# Changes to a minibinder against an archaeal PIN domain-containing protein

The target is a PIN domain-containing protein from Archaea.

Target sequence: MKLLLDTTYFLPAIGISIKDIPQDVIIKLIERGYEVYISDITLFELSAKGAKYIASRLLSHERVLKGLRAIIYDNRINRIPIYDTTILLTAFKIRSLLDDFIDCLILSSAINKADILITEDEDILMLSRKKEFNNIIGRLNSKFEIRTIKDFIH

Starting binder sequence: QKKRFSLLELALLMAKYGKEKEKGGISFYDDDDDDDDDEDYDIVDKAFDKALDGDDNEELFDKVEKLLQ

Folding the sequences together gives this model.
């Protein structure tokens, strides 16, 4: 089962903890036999958030870079390039349903290359209720789902 | 099987032994430049550097395992 994780679940690797998100979630999913995926755009987002918090003196550049290396050099984490033209096309189609194009790219990557997008974003989770969205995914990946982390971790 | 530590495991251990700062309900974990006595963080930080270089430093990884007991 191929799981694409949004950016939130990688934040602990760069030294950021968010309430109610287990810090070791990626390791637990790998240990349970799931195929963990990351979009290259998530690496960009992690870098941008890291830069923001470095500027605010909440993290050092050394800490953020170690986290990025830990993700990049772990061969158990499968990377999806964002400039695949099929991913771009699907992201353009989704843009009418989501205001944030970065979210469109992550969602498109999951639709085209994975089985499940894991996210806590309610706007993205609510897309599964929309006929327009279900028509798009029915043509591309009829088994695609959007779920939260609690469905995979106790 | 003889598995030491992945870079990801070591990066997450840096959070455990790092100094916490909190802003807006978000916690940040990093080294404290003003605390030269944080030996446990230094052990994990050095282990990360050795793992990144592909250096199988058994003594350093043994120290990391002792921290986890």
């Amino acid at each position: 089962m191929k799981l694409l994780l949004d950016t939130t679940y990688f934040l602990p690797a760069i030294g950021i903890s968010i309430k109610d998100i287990p810090q070791d979630v990626i390791i637990k999913l790998i240990e349970r036999g799931y195929e963990v995926y990351i979009s290259d755009i998530t690496l960009f987002e992690l870098s941008a958030k890291g830069a923001k918090y470095i500027a605010s003196r909440l993290l050092s550049h050394e800490r953020v870079l170690k986290g990025l290396r830990a993700i990049i050099y772990d061969n158990r984490i499968n990377r999806i390039p964002i400039y695949d033209t099929t991913i771009l096309l699907t992201a353009f189609k989704i843009r009418s349903l989501l205001d944030d194009f970065i979210d469109c790219l992550i969602l498109s990557s999951a639709i085209n290359k994975a089985d499940i997008l894991i996210t806590e974003d309610e706007d993205i989770l609510m897309l599964s209720r929309k006929k327009e969205f279900n028509n798009i995914i029915g043509r591309l990946n009829s088994k695609f789902e959007i779920r939260t982390i609690k469905d995979f971790i106790h | 099987q003889k598995k030491r530590f992945s870079l990801l495991e070591l990066a997450l251990l840096m959070a455990k032994y790092g100094k916490e700062k909190e802003k807006g309900g978000i916690s940040f974990y990093d080294d404290d430049d003003d605390d030269d006595d944080d030996e446990d963080y230094d052990i994990v930080d050095k282990a990360f550097d050795k793992a990144l270089d592909g250096d199988d430093n058994e003594e350093l990884f043994d120290k990391v395992e002792k921290l986890l007991q």

Every structure and outcome here is computed, and none is measured.

1. The variant p.Asp45Ser/p.Phe48His alters binder helix 2, where Asp45 forms a salt bridge with target Lys66 and Phe48 rests against target Lys66 and Ala70. Compared with the starting design, the first incumbent, it is predicted to reduce affinity sharply. Both new residues hydrogen-bond to target Lys66, but the salt bridge and the Ala70 contact are gone. Polar bonds may be poor compensation for that charge pairing and nonpolar cover.

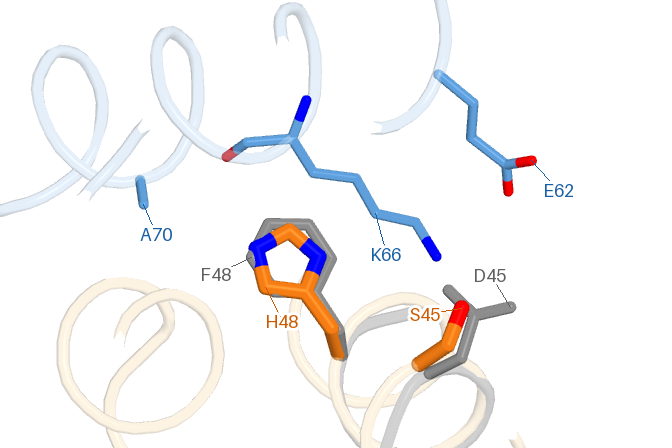
Close-up of p.Asp45Ser/p.Phe48His with target Glu62, Lys66 and Ala70, showing old side chains in gray, new ones in orange and target residues in blue. Throughout, dashed lines are the polar contacts of just the one model drawn; the discussion ignores those that don't recur across predictions.

2. In p.Lys23Arg/p.Phe28Leu, the original strand 1 lysine touches target Leu58, and the strand 2 phenylalanine nestles among target Ile16, Tyr53, Leu58 and Leu59. Bottom line: poorer predicted binding. The binder shifts, Arg23 meets target Ile18, and Leu28 has no lasting contact. Leucine may be too small for this hydrophobic patch.

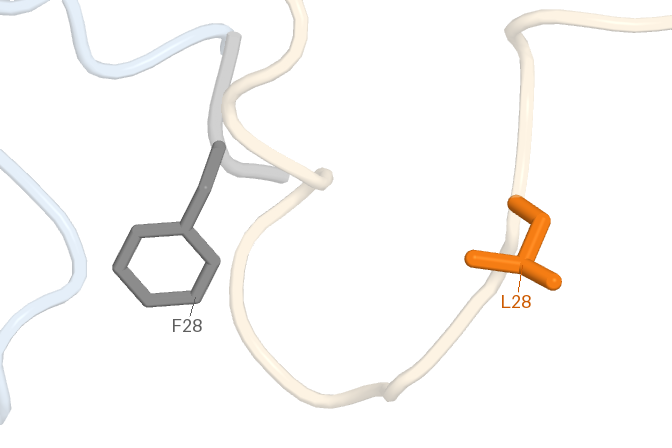
Close-up of p.Phe28Leu, with the old binder overlaid on the new pose and no target residue near enough to draw.

3. The variant p.Leu8Ala/p.Leu12Met/p.Asp30Lys replaces helix 1 leucines that together cover target Pro12, Asp24, Ile26 and Ile27, plus a strand 2 aspartate hydrogen-bonded to target Ser60 and touching Arg63. When these changes enter the incumbent, modelled binding is greatly weakened. No reliable placement emerges. Lost hydrophobic bulk and a positive charge beside target Arg63 are plausible causes.

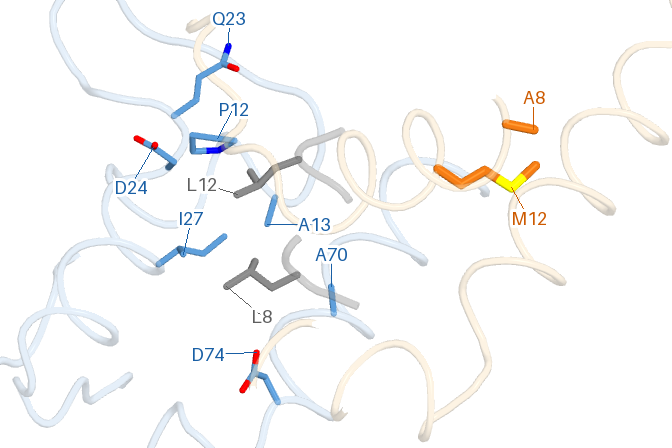
Close-up of p.Leu8Ala/p.Leu12Met, overlaid on the earlier pose, near target Pro12, Asp24 and Ile27.

4. Before p.Leu7Arg/p.Ser27Leu/p.Phe48Tyr, binder Leu7 lies against target Ala70 and Tyr73, Ser27 pairs backbones with target Ser17, and Phe48 covers target Lys66 and Ala70. The variant is predicted to bind less tightly than the incumbent. Leu27 keeps the pairing, which needs no particular side chain. Tyr48 trades target Ala70 for a hydrogen bond to the Lys66 backbone. Arg7 loses target Tyr73, perhaps because a charged group suits that nonpolar surface poorly.

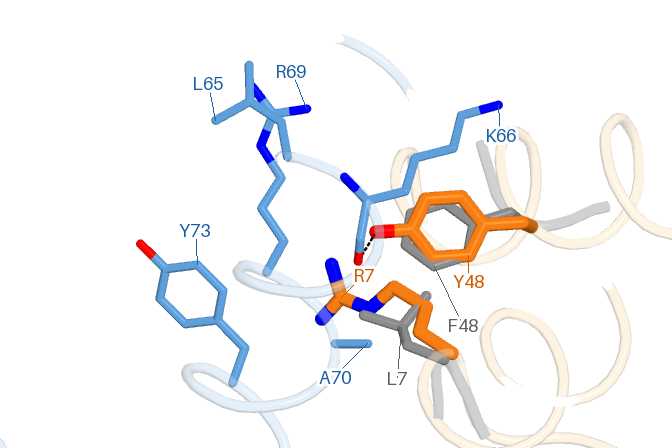
Close-up of p.Leu7Arg/p.Phe48Tyr with target Lys66, Ala70 and Tyr73.

5. The variant p.Leu7Ser/p.Phe48His replaces two binder residues that share contact with target Ala70. The predicted result is much poorer binding. The complex cannot be modelled with confidence, possibly because both sides of a hydrophobic contact patch become more polar at once.

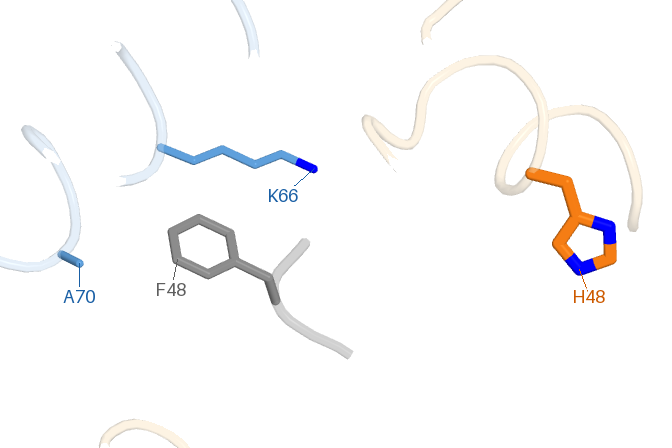
Close-up of p.Phe48His, overlaid on the earlier pose, with target Lys66 and Ala70.

6. Next, p.Ala11Leu/p.Ser27Ala/p.Phe48Leu changes a helix 1 alanine whose backbone bonds to target Arg63, the serine paired with target Ser17, and the ring over target Lys66 and Ala70. With these in place, computed binding falls steeply. No dependable pose results. Leucine may crowd position 11 while underfilling position 48.

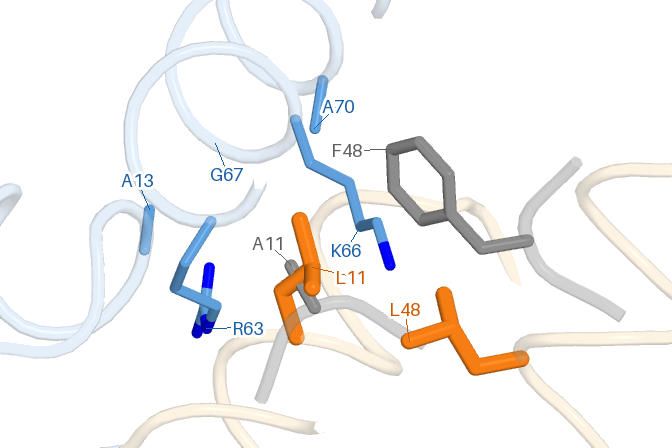
Close-up of p.Ala11Leu/p.Phe48Leu with target Ala13, Arg63, Lys66 and Ala70.

7. In p.Met14Trp/p.Ser27Asn, the outgoing helix 1 methionine lies along target Arg63 and Lys66, and the serine pairs with target Ser17. Affinity is predicted to drop far below the incumbent's. The binder's position becomes uncertain. Tryptophan may be too broad for this spot, although Asn27 could also contribute.

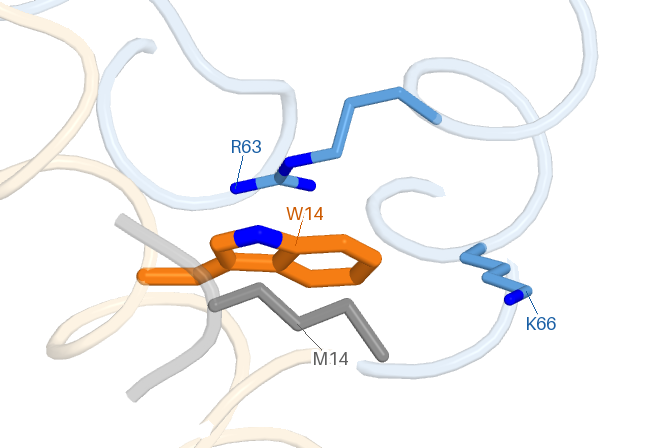
Close-up of p.Met14Trp with target Arg63 and Lys66.

8. The variant p.Lys23Phe/p.Tyr41Gln replaces the lysine against target Leu58 and a helix 2 tyrosine that only grazes target Arg63. Bottom line: far poorer predicted binding. No credible pose is found, and these modest contacts do not explain so large a loss.

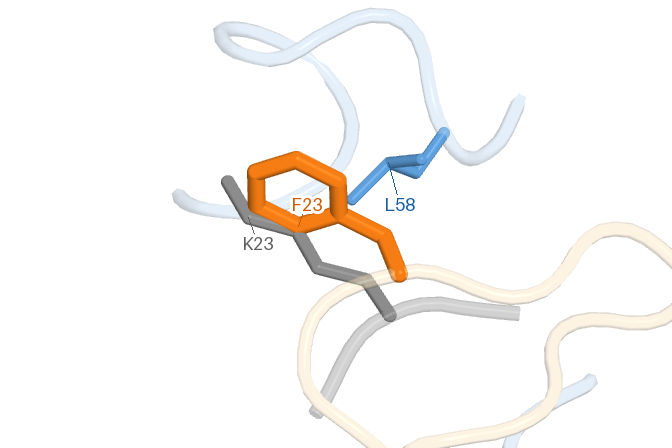
Close-up of p.Lys23Phe with target Leu58.

9. Before p.Met14Tyr/p.Ala15Asn/p.Asp56Glu, binder Met14 lies along target Arg63 and Lys66, neighboring Ala15 brushes target Gln23 and Arg63, and Asp56 sits in a loop without stable target contact. When these changes are introduced, predicted binding improves, and the variant becomes the incumbent. Tyr14 keeps the packing and adds a hydrogen bond to target Lys66. Asn15 hydrogen-bonds to target Gln23, Arg63 and the Pro12 backbone, while Glu56 makes no steady contact. Binder Leu7 loses target Tyr73, and Leu52 loses target Arg69. The added polar bonds probably outweigh those losses, though no single change is isolated.

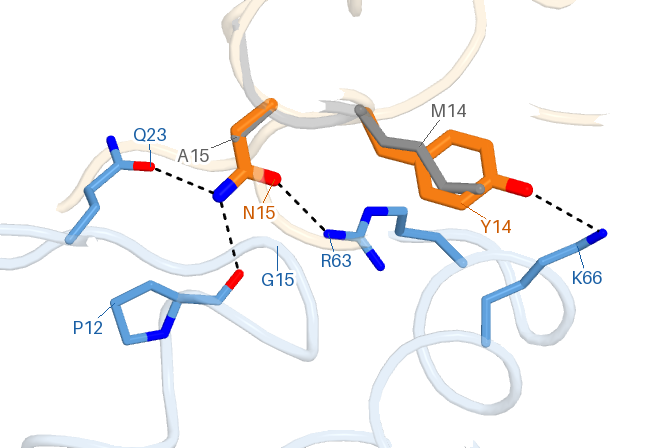
Close-up of p.Met14Tyr/p.Ala15Asn with target Pro12, Gln23, Arg63 and Lys66.

10. The variant p.Leu8Ala/p.Tyr14Phe/p.Lys23Arg alters the leucine on target Ile26 and Ile27, the tyrosine bonded to target Lys66, and the lysine on target Leu58. It is predicted to bind far more weakly than the incumbent. No pose is trustworthy. Phenylalanine lacks the hydrogen-bonding hydroxyl, but Ala8 and Arg23 each appeared in an earlier setback, so the cause stays unresolved.

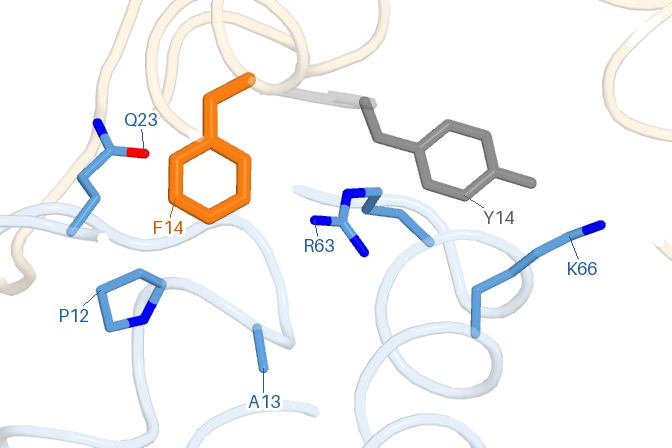
Close-up of p.Tyr14Phe, overlaid on the earlier pose, with target Arg63 and Lys66.

11. In p.Phe28Glu/p.Leu52Phe, the original phenylalanine occupies the patch around target Leu58, and the helix 2 leucine touches target Tyr73. The upshot is much poorer modelled binding. Phe52 reaches target Arg69 as well as Tyr73, but Glu28 disengages, and binder Ser27 and Tyr29 lose their backbone pairing with target Ser17 and Gly15. Together with variant 2, this suggests that the ring at 28 anchors strand 2.

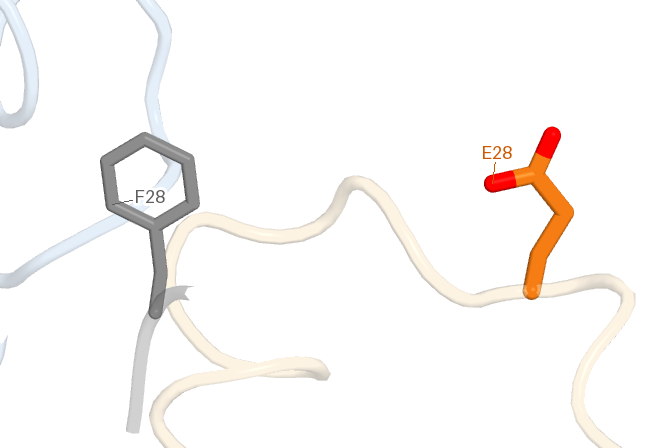
Close-up of p.Phe28Glu, with the old binder overlaid on the new pose and no target residue near enough to draw.

12. The variant p.Gly25Tyr/p.Phe48Leu replaces a loop glycine that skims target Lys19 and the ring over target Lys66 and Ala70. On adding it to the incumbent, predicted binding weakens severely. The binder has no well-defined placement. The loop may need glycine's flexibility, or, as suspected in variant 6, leucine may underfill position 48.

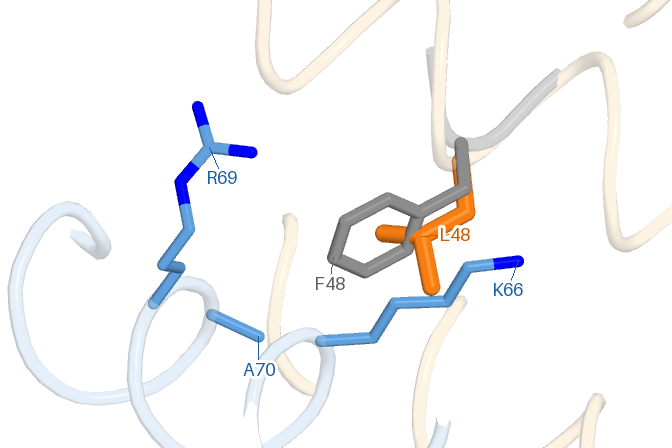
Close-up of p.Phe48Leu with target Lys66, Arg69 and Ala70.

13. Before p.Tyr14Met/p.Tyr29Glu/p.Phe48Tyr, binder Tyr14 bonds to target Lys66, Tyr29 pairs with target Gly15 and leans on Ser17, and Phe48 covers target Lys66 and Ala70. The variant is expected to lower affinity relative to the incumbent. The pose moves, Met14 packs without the hydrogen bond, and Glu29 loses steady contact. Tyr48 again bonds to the backbone of target Lys66. The losses at 14 and 29 are the likelier causes.

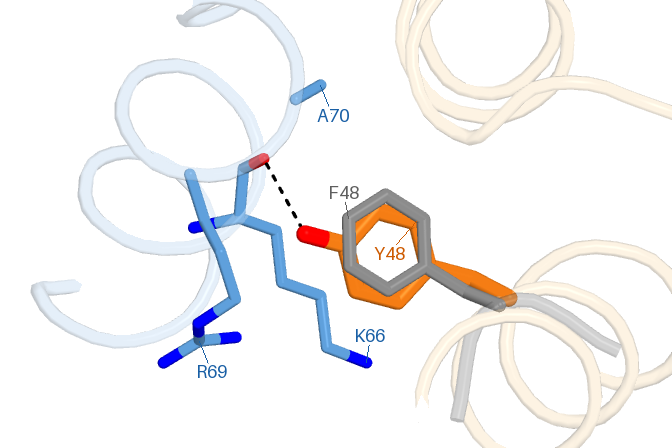
Close-up of p.Phe48Tyr with target Lys66, Arg69 and Ala70.

14. The variant p.Leu7Trp/p.Lys21Tyr/p.Asp30Asn changes the leucine on target Ala70, a strand 1 lysine that bonds to the target Arg57 backbone and touches Leu58, and the aspartate at target Ser60 and Arg63. Bottom line: much poorer computed binding. Trp7 spreads across target Ala70, Tyr73 and Asp74, but Tyr21 loses the Arg57 bond. Asn30 keeps the bond to the target Ser60 backbone and meets Leu59, giving up the Ser60 side chain and Arg63. Binder Asp49 also loses its salt bridge to target Lys66. Extra packing apparently cannot offset the polar losses.

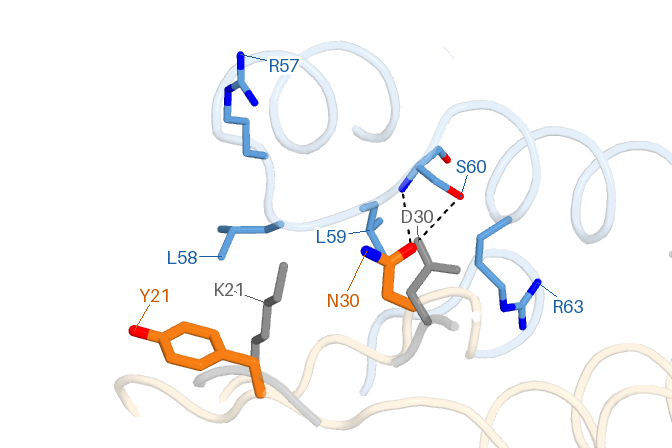
Close-up of p.Lys21Tyr/p.Asp30Asn with target Arg57, Leu58, Ser60 and Arg63.

15. In p.Ala11Trp/p.Ile26His, the outgoing alanine sits against target Ala13 and bonds through its backbone to target Arg63, while the strand 2 isoleucine lightly touches target Ile16, Ser17 and Tyr53. Once these changes are made, predicted binding is greatly weakened. No convincing complex emerges. Tryptophan probably cannot fit where helix 1 approaches the target so closely.

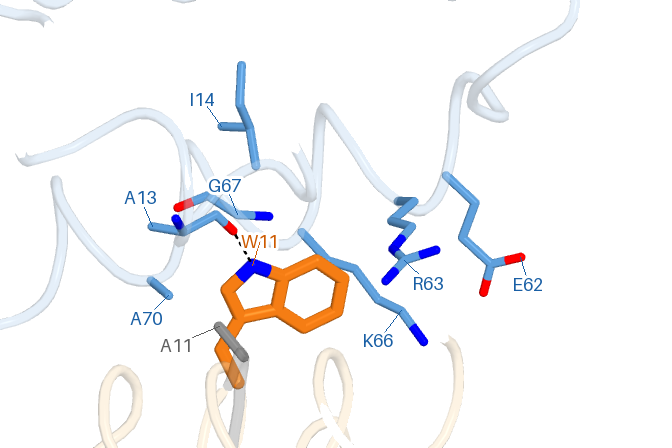
Close-up of p.Ala11Trp with target Ala13, Arg63, Lys66 and Ala70.

16. The variant p.Leu8Phe/p.Ala11Thr/p.Tyr41Glu replaces the leucine on target Ile26 and Ile27, the alanine against target Ala13, and the tyrosine grazing target Arg63. It is predicted to cut affinity heavily. The pose is unreliable. Every larger residue tried at 11 accompanies such a loss, which suggests crowding, although none is tested alone.

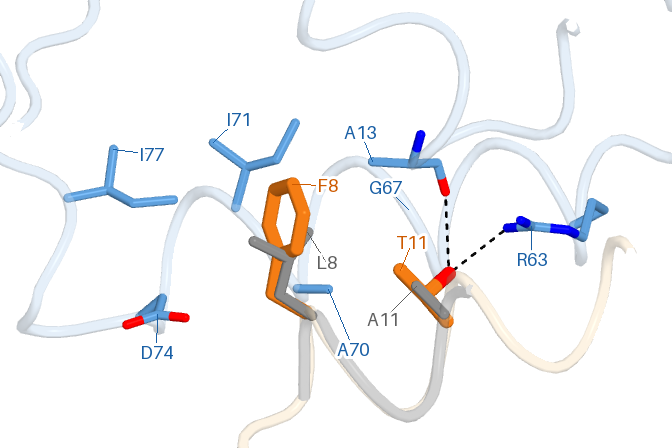
Close-up of p.Leu8Phe/p.Ala11Thr with target Ala13, Arg63, Ala70 and Ile77.

17. Before p.Leu7Glu/p.Leu12Pro, binder Leu7 contacts target Ala70, and Leu12 contacts target Pro12, Gln23 and Asp24. The predicted verdict is far poorer binding. The model settles on no firm pose. Proline likely distorts helix 1, and glutamate brings charge to a nonpolar contact.

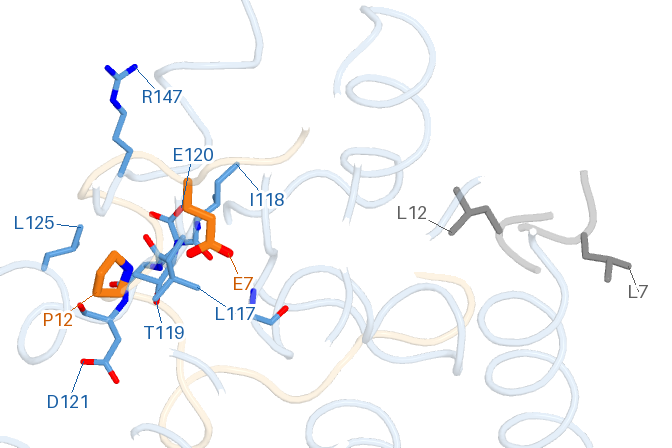
Close-up of p.Leu7Glu/p.Leu12Pro, overlaid on the earlier pose, with target Asp6, Leu117, Glu120 and Arg147 among the residues drawn.

18. The variant p.Gly24Asp/p.Phe48Tyr changes a loop glycine with no lasting target contact and the ring over target Lys66 and Ala70. When it is introduced, predicted binding improves, and it becomes the incumbent. Asp24 has no stable contact either. Tyr48 gives up target Ala70 but stays against Lys66 and hydrogen-bonds to its backbone. Binder Leu7 regains target Tyr73, and Leu52 regains target Arg69. Tyrosine plausibly helps by combining a large ring with a hydrogen bond, and its setbacks in variants 4 and 13 may reflect the accompanying changes. A contribution from Asp24 cannot be excluded.

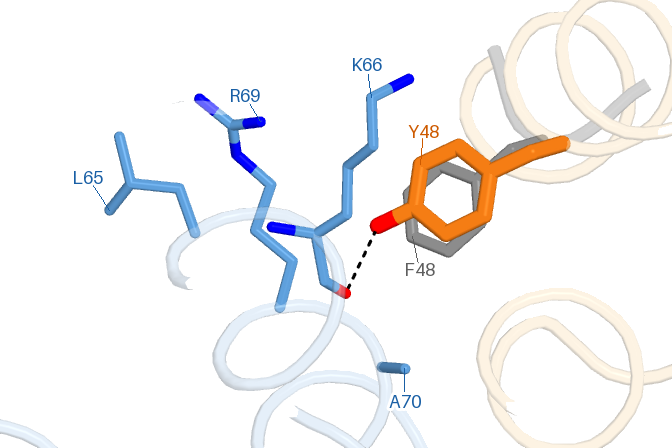
Close-up of p.Phe48Tyr with target Leu65, Lys66, Arg69 and Ala70.

The best design overall is variant 18, which carries p.Met14Tyr/p.Ala15Asn/p.Gly24Asp/p.Phe48Tyr/p.Asp56Glu. It is predicted to bind better than the starting design, with a confidently modelled interface.

Final binder sequence: QKKRFSLLELALLYNKYGKEKEKDGISFYDDDDDDDDDEDYDIVDKAYDKALDGDENEELFDKVEKLLQ

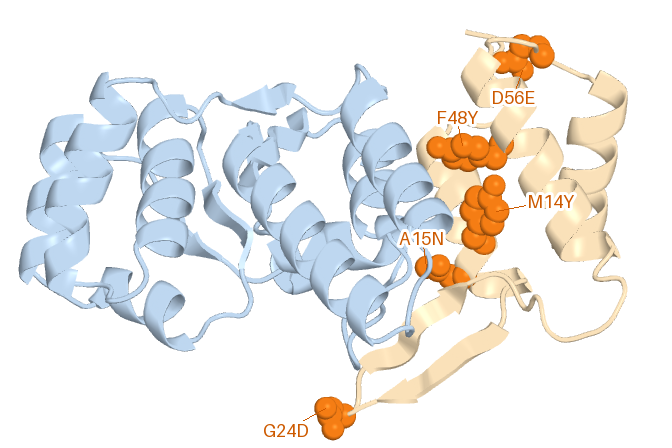
The whole final complex, with the target in pale blue, the binder in pale orange and side chains that differ from the start as orange spheres.

Because changes always come in groups, advice on single positions is inferred. On binder helix 1, the predictions favor leucines at 7, 8 and 12 for packing and a small alanine at 11. Tyr14 and Asn15 add hydrogen bonds around target Gln23, Arg63 and Lys66. On the strands, they favor Phe28 in the hydrophobic patch around target Leu58, flanked by backbone pairing from Ser27 and Tyr29, with Lys21 bonding to target Arg57 and Asp30 to target Ser60. On helix 2, they favor Tyr48 against target Lys66, with Asp45 and Asp49 supplying opposite charge. They disfavor bulk at 11, proline in helix 1, charge at 7 or 28, loss of the acid at 30, and leucine or histidine at 48.